# Side-chain swaps in a minibinder against a DUF6314 protein

The target was the DUF6314 domain-containing protein of Chishuiella changwenlii, or possibly one domain of it: MYTNKPILSFLLGDWTIYREIYSDELLSGQAEGYVTFEESESNSLSYTEKGETYFFDIKKLIPFQKKFLYEFSLDTLTVYFADGVDNGKIYQHYALEDFQNKKVESSEKHFCGNDIYQSYYVIKSDEEFFMKTIINGPKKNFIIDTLFEKVI

The starting design was a 72-residue minibinder: MLRPITLLEHKVLFFAERGAIFVAVKVEDEDGNVHYLEVEIDKLKAIDDDKVLAHAARKAVEEHGFEVVGYQ

Predicted structure:
């Protein structure tokens, strides 16, 4: 049993999510949806998200759906893509000690071409956390803030 | 020679982890193997009707070495 059981227990269950999407520092869209973390084998959580994003400039809801696998080891959390073309590949990697301090900023960067992808977690309370996704590249500058609120 | 496939579905999805909108395509080959393709599109193309998006999906499939010979 890993020392990360409090973090696994914290995430386990159902969450509503709210997103704000910033393009070049301007709020360009908002989203609502649901996330479920379910227990899986080998100290893992299956992550499923589904919802819709409203983009202000086109005045249209664009759906989203995605799966990840959160795999906990002794001192790390590895997040793998669990659907789509990248299924089985690593998306992000975190040190669990940082995660336990309620403010987790991963230094692990994911590169795709000339774009750099970073993800951060900020734990706000027993029932609330943020996930911030930052995408920087020559022609892309996005920040996507996702607020998670526990469903009781 | 292009590999024949059946186009099973296409969806316009926002991928937050990439900050972009994609046409996600699911296809099946003659052996029953499923393949997934994802093609980034401009936000303005996401408002096109389904026939235009289906054409974009078909072109993307063909650019990956497949020939669409059927639809589900």
């Amino acid at each position: 049993m890993y020392t990360n059981k409090p973090i696994l227990s914290f995430l386990l269950g159902d969450w509503t999510i709210y997103r704000e999407i910033y393009s070049d520092e301007l709020l360009s869209g908002q989203a609502e949806g649901y996330v479920t973390f379910e227990e899986s084998e080998s100290n893992s959580l299956s992550y499923t998200e589904k919802g819709e994003t409203y983009f202000f400039d086109i005045k249209k809801l664009i759906p989203f759906q995605k799966k990840f696998l959160y795999e906990f080891s002794l001192d790390t959390l590895t997040v793998y893509f669990a659907d789509g073309v990248d299924n089985g590949k690593i998306y992000q990697h975190y040190a669990l000690e940082d995660f336990q301090n309620k403010k987790v900023e991963s230094s692990e960067k994911h590169f795709c071409g000339n774009d750099i992808y970073q993800s951060y977690y900020v734990i706000k309370s027993d029932e609330e956390f943020f996930m911030k996704t930052i995408i920087n590249g020559p022609k892309k500058n996005f920040i996507i803030d996702t607020l998670f609120e526990k469903v009781i | 020679m292009l590999r024949p496939i059946t186009l099973l579905e296409h969806k316009v999805l926002f991928f937050a982890e990439r900050g972009a909108i994609f046409v996600a395509v699911k296809v099946e080959d003659e052996d029953g193997n499923v393949h997934y393709l994802e093609v980034e599109i401009d936000k303005l193309k996401a408002i096109d009707d389904d026939k235009v998006l289906a054409h974009a999906a078909r072109k993307a499939v063909e650019e990956h070495g497949f020939e669409v010979v059927g639809y589900q």

The site lay across the target's strands and adjoining loops. It offered hydrophobic side chains around F55, I58 and I62, an available backbone at P63, and the aromatic residues F68, F81 and Y91. Among them sat the charges of D57, K60, K66, D86 and K140.

Each step applied one or more swaps to the template, the best binder so far. All structures and outcomes here were computed by a structure prediction model, not measured, and real binding may differ.

## 1. V12G/E38Q

With V12G/E38Q, the modelled interaction got much weaker. In the template, V12 on the first strand had touched target I62, while E38 on the third lay against target V85. Glycine removes a side chain and favors strands poorly, a possible cause, but the variant could not be placed reliably and neither swap was isolated. The starting design remained the template.

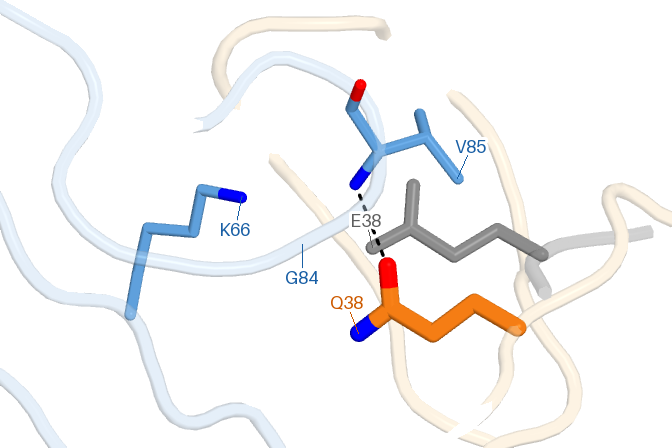
E38Q near target K66, G84 and V85, with the old side chain gray, the new one orange and target residues blue. In every panel, a dashed line is a polar contact in that particular model; some don't hold up in repeat predictions, and the text doesn't count them.

## 2. E40K

E40K made the modelled interface deteriorate. Binder E40, on the third strand, had formed a salt bridge with target K140, whereas lysine found no lasting partner. New bridges from binder K45 and D48 to target D57 and K60 apparently did not repay this loss and the reduced packing elsewhere. Glutamate stayed.

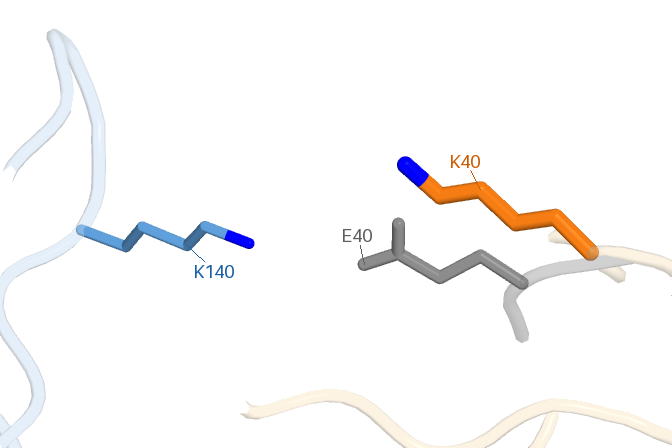
E40K beside target K140.

## 3. E38Y

After E38Y, the modelled interaction was essentially unchanged. Tyrosine kept the contact with target V85, added G84 and removed a negative charge near target D86. Binder F15 and R18 gained contacts, while binder I21 left target F55. The additions brought no clear benefit, and the swap was not kept.

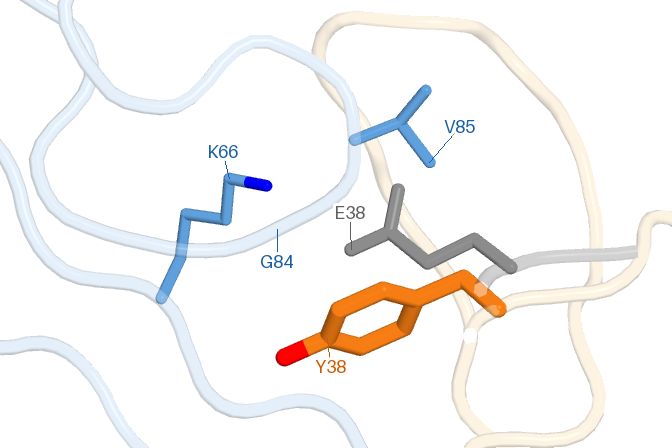
E38Y with target K66, G84 and V85.

## 4. R18V/K43D

The pair R18V/K43D weakened the modelled interaction and was discarded. The binder's loop residue R18 had formed a salt bridge with target D86, and K43, on its first helix, another with target D57. No dependable pose emerged, but removing both positive charges and putting an acid near D57 probably spoiled the electrostatic match.

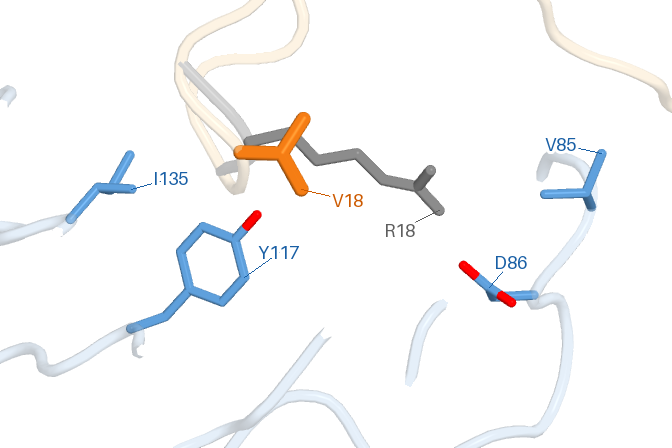
R18V among target V85, D86, Y117 and I135.

## 5. L44W

L44W improved the modelled interface. Leucine, on the binder's first helix, had only grazed target I58; tryptophan rested against target F55, I58 and F142. Its broad ring presumably covered hydrophobic surface beyond leucine's reach.

Nearby binder residues K45, I47 and D48 also gained packing, although binder V12, F14 and I21 drew away from target I62, T53 and F55, respectively. This variant became the template.

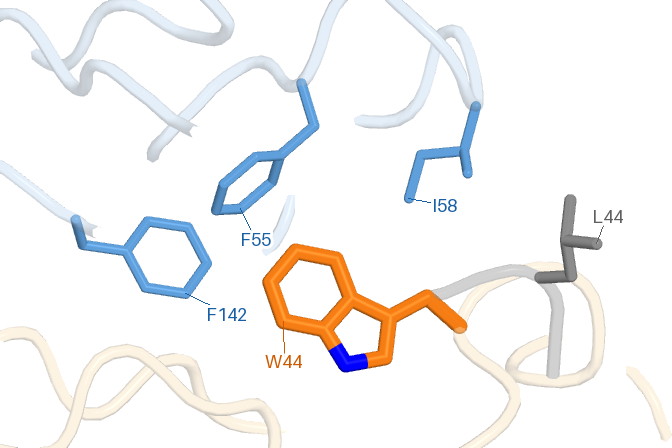
L44W with target F55, I58 and F142.

## 6. V12I/R18I/Y36E/K45R

Under V12I/R18I/Y36E/K45R, the modelled interface deteriorated sharply. Binder V12 and Y36 had been marginal contacts, and K45 had touched target I58. Binder R18 had paired with target D86 and made a backbone hydrogen bond to target K140. Isoleucine cannot form that salt bridge, and the new E36 may have been repelled by the same acidic loop. Without a trustworthy pose, the cause stayed uncertain. The template was retained.

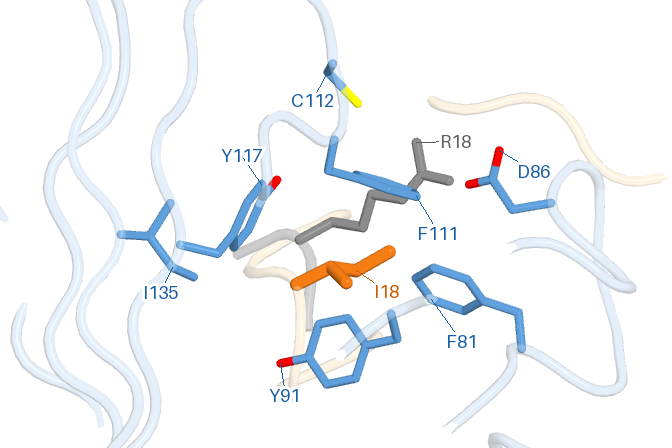
R18I amid target F81, D86, Y91, F111, C112, Y117 and I135.

## 7. F15L/R18V/L37Q/D48E

F15L/R18V/L37Q/D48E left the modelled interaction far weaker, and none of the swaps was kept. In the template, F15 had brushed target Q65 and K66, L37 had leaned on target V85, and D48 had paired with target K60. Losing the binder's arginine and making position 37 polar were plausible costs, though the complex was too uncertain to show new contacts.

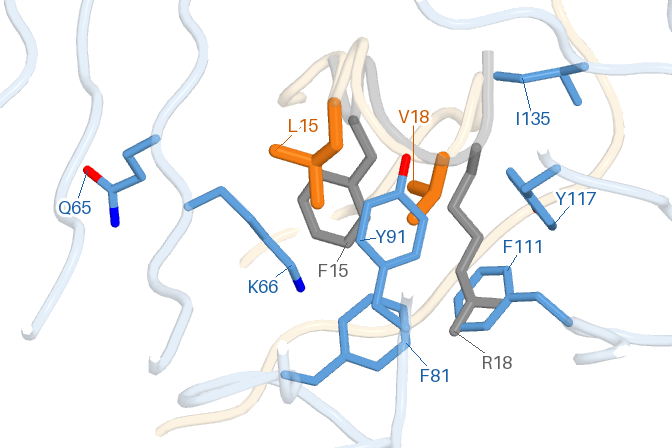
R18V and F15L with target Q65, K66, F81, Y91, F111, Y117 and I135.

## 8. L13F/F14N/R18N/E38F

The combination L13F/F14N/R18N/E38F caused a severe deterioration of the modelled interface, leaving no reliable arrangement. Binder L13 had lain along target P63, F64 and Q65. Binder F14 had nestled among target I21, F55, I62 and I144, its backbone hydrogen-bonded to that of P63. Small, polar asparagine seemed ill suited to this patch, although the swaps at 18 and 38 also altered residues facing the target's G84–D86 loop. The template stood.

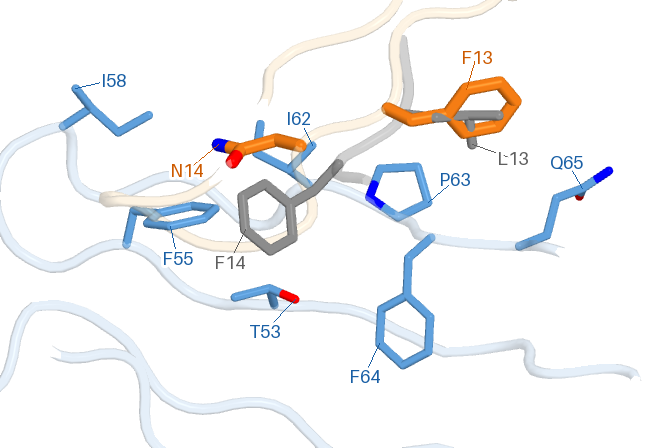
L13F and F14N, laid onto the earlier design's pose, with target T53, F55, I58, I62, P63, F64 and Q65.

## 9. E17T/R18H

With E17T/R18H, the modelled interaction got weaker. Threonine in the binder's loop preserved glutamate's packing against target F68, F81 and Y91 and avoided the like charge of target E49, but gave up a salt bridge to target K66. Histidine touched target F81 and replaced arginine's bridge to D86 with a hydrogen bond. Either lost ion pair could have mattered, and the variant was set aside.

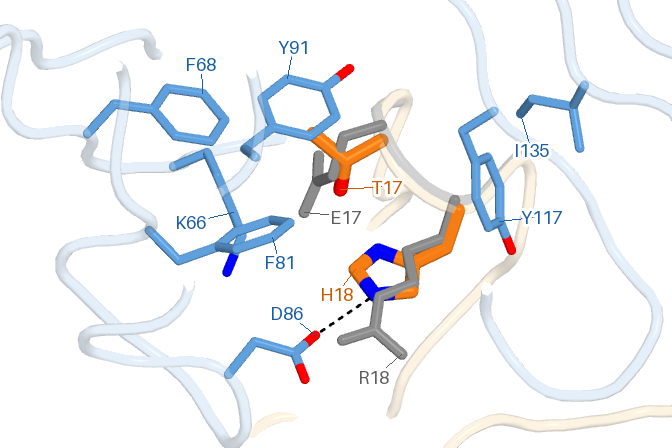
E17T and R18H with target K66, F68, F81, D86, Y91, Y117 and I135.

## 10. E17T

E17T alone also made the modelled interface deteriorate, so the template did not change. The aromatic contacts again survived while the link to target K66 vanished, and binder E38 lost its hydrogen bond to the backbone of target V85. Glutamate's attraction to K66 seemingly outweighed its repulsion from target E49. The previous step's decline therefore need not have come from histidine.

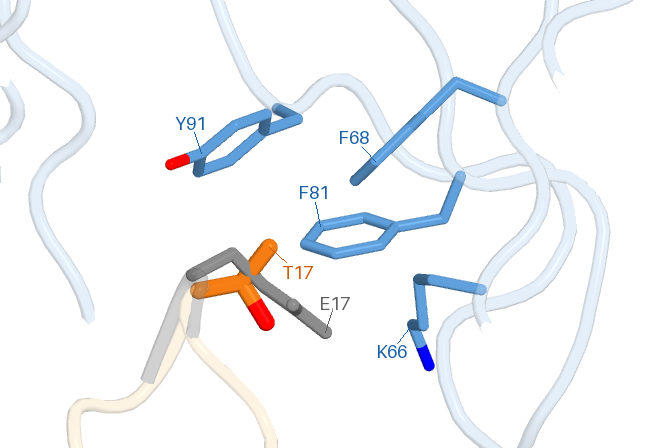
E17T beside target K66, F68, F81 and Y91.

## 11. E17T/A57E

E17T/A57E strengthened the modelled interaction, and both swaps entered the template. Binder T17 met the same aromatic residues as before, while position 57, on the binder's second helix, had no stable target contact as either alanine or glutamate. Elsewhere, binder K43 regained its bridge to target D57, and binder I21 returned to target F55 as W44 left it.

Comparison with step 10 credited A57E with the difference, at least alongside threonine. Direct contacts did not explain it; an effect on the binder's fold or overall charge was possible.

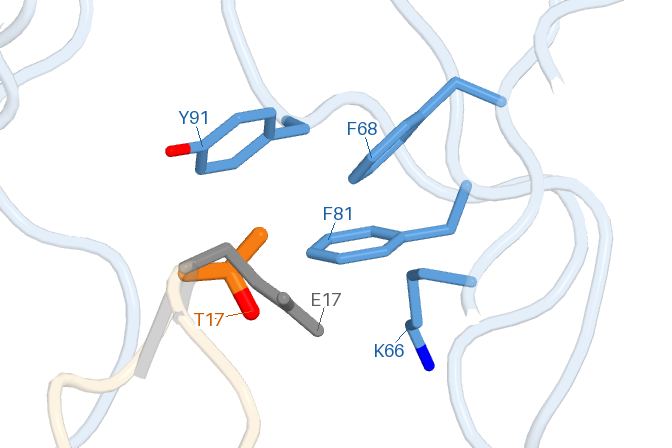
The E17T swap with target K66, F68, F81 and Y91.

## 12. R18H/I21V/K26D/Y36H

With R18H/I21V/K26D/Y36H, the modelled interface improved, giving a new template. Binder H18 gave up arginine's contacts with target D86 and C112, met F111 instead and kept the backbone hydrogen bond to K140. On the binder's second strand, V21 held target I62 but released F55, which binder K43 now touched. Binder H36 settled against target G84, and position 26 stayed out of contact.

No single swap could be credited, but the salt bridge to target D86 was evidently dispensable in this setting.

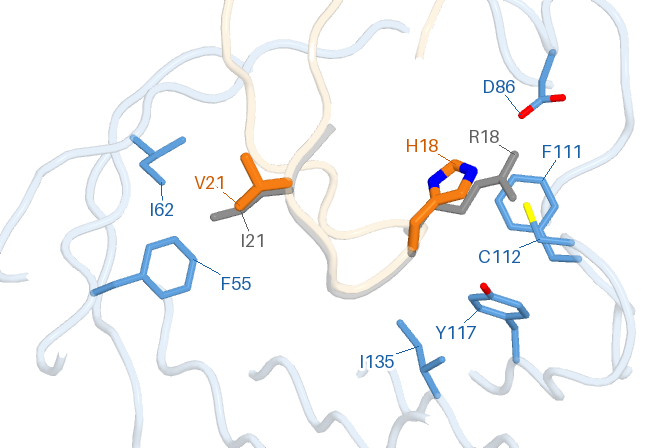
R18H and I21V with target F55, I62, D86, F111, C112, Y117 and I135.

## 13. F14S

F14S alone made the modelled interaction much weaker. Serine touched only target K66, losing the ring's packing against target I21, F55 and I144 along with the backbone bond to P63. Binder T17, H36 and E38 shed contacts too. This suggested that phenylalanine positioned the whole binder, consistent with the asparagine variant of step 8. F14 was retained.

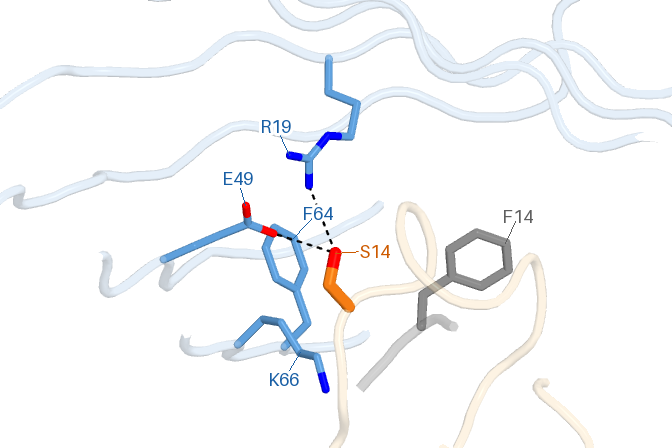
F14S, with the old binder laid onto the new pose, near target R19, E49, F64 and K66.

## 14. L13W/A16F/H18I/W44S

After L13W/A16F/H18I/W44S, the modelled interface deteriorated greatly, and the binder had no well-defined placement. Larger rings may have crowded the places where binder L13 met target P63–Q65 and A16 met target I144. The other swaps removed rings that had rested on target F111 and on D57 and I58. These effects could not be separated, and all were left out of the template.

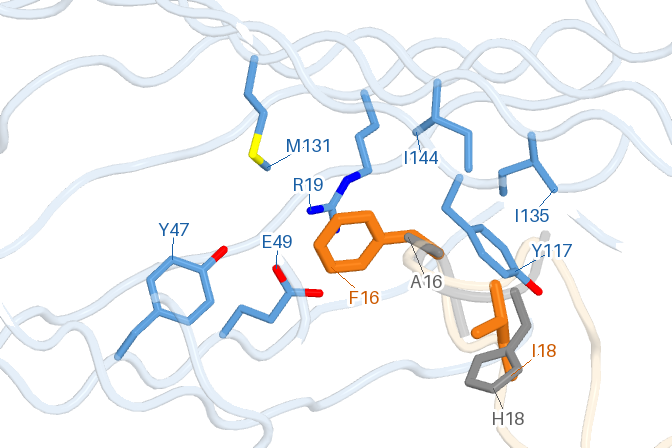
A16F and H18I with target R19, Y47, E49, Y117, M131, I135 and I144.

## 15. K43Q

The single swap K43Q weakened the modelled interaction drastically and was dropped. The binder's lysine had lain against target F55 and I58 while forming a salt bridge with D57. Glutamine, shorter and neutral, yielded no credible pose. Together with the aspartate variant of step 4, this pointed to a need for a long, positively charged side chain.

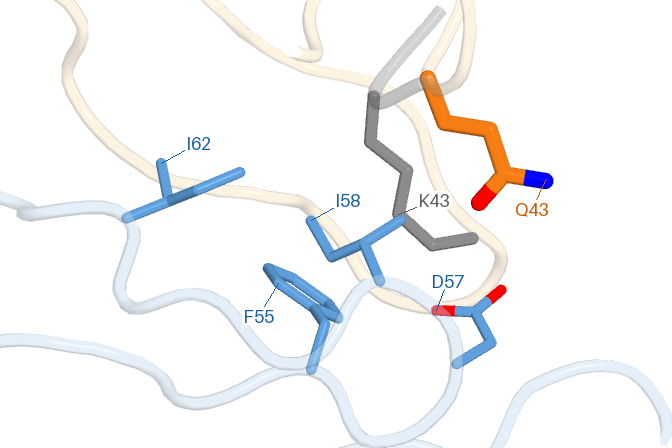
K43Q, laid onto the earlier design's pose, with target F55, D57, I58 and I62.

## 16. L37M

L37M left the modelled interface about as good as before. Both side chains merely skimmed target V85 from the binder's third strand, so this peripheral position apparently tolerated a similar hydrophobic residue. Binder A16 lost touch with target I144 at no evident cost. The template kept leucine.

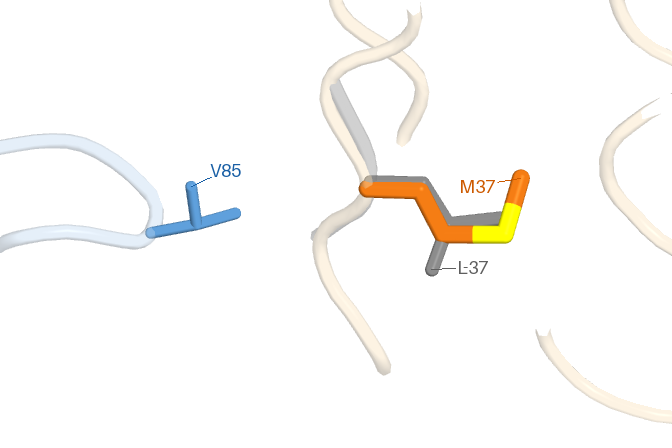
L37M next to target V85.

## 17. T17W/H18V

T17W/H18V gave a far weaker modelled interaction and was not adopted. Tryptophan kept threonine's aromatic partners and added target K66. Valine preserved the backbone bond to target K140 but lost F111. Farther away, binder K43 parted from target F55 and D57, and binder K45 took over the salt bridge. The altered loop may have shifted the binder enough to dislodge K43, though neither swap was tested alone.

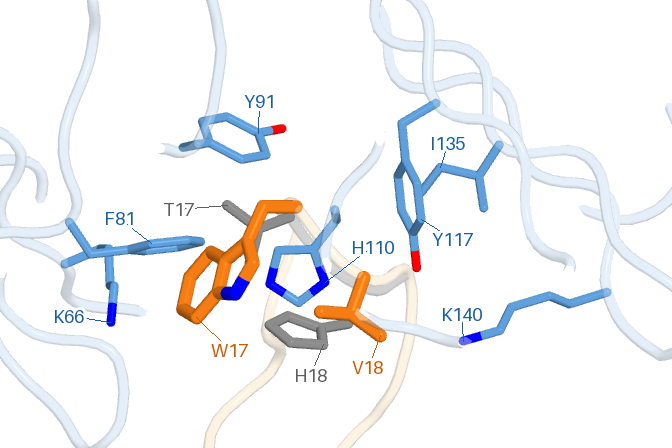
T17W and H18V with target K66, F81, Y91, H110, Y117, I135 and K140.

## The final design and the target's preferences

The best design was the template from step 12, carrying E17T/R18H/I21V/K26D/Y36H/L44W/A57E. Its interface was predicted with confidence, and its modelled interaction was far stronger than that of the starting design.

Final sequence: MLRPITLLEHKVLFFATHGAVFVAVDVEDEDGNVHHLEVEIDKWKAIDDDKVLAHAERKAVEEHGFEVVGYQ

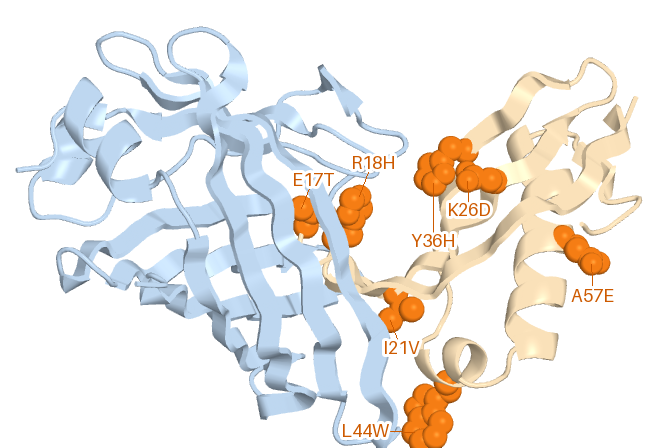
The whole final complex, with the target pale blue, the binder pale orange and side chains that differ from the start as orange spheres.

The predictions most clearly favored phenylalanine at binder position 14, against target I21, F55 and I144; lysine at 43, paired with target D57; and a large aromatic at 44, over target I58. Glutamate was preferred to lysine at binder position 40, near target K140, and glutamate at binder position 57 helped from outside the interface. On the less direct evidence of combined swaps, they favored keeping the binder's L13 and small A16, with histidine or arginine at 18. Threonine at 17 met the target's aromatic residues but was a liability when introduced alone.

The binder tolerated methionine at 37 and tyrosine at 38 without gain. The predictions argued against small polar residues at 14 and loss of the positive charge at 43 and, more tentatively, against bulky rings at 16 or 17 and valine, isoleucine or asparagine at 18.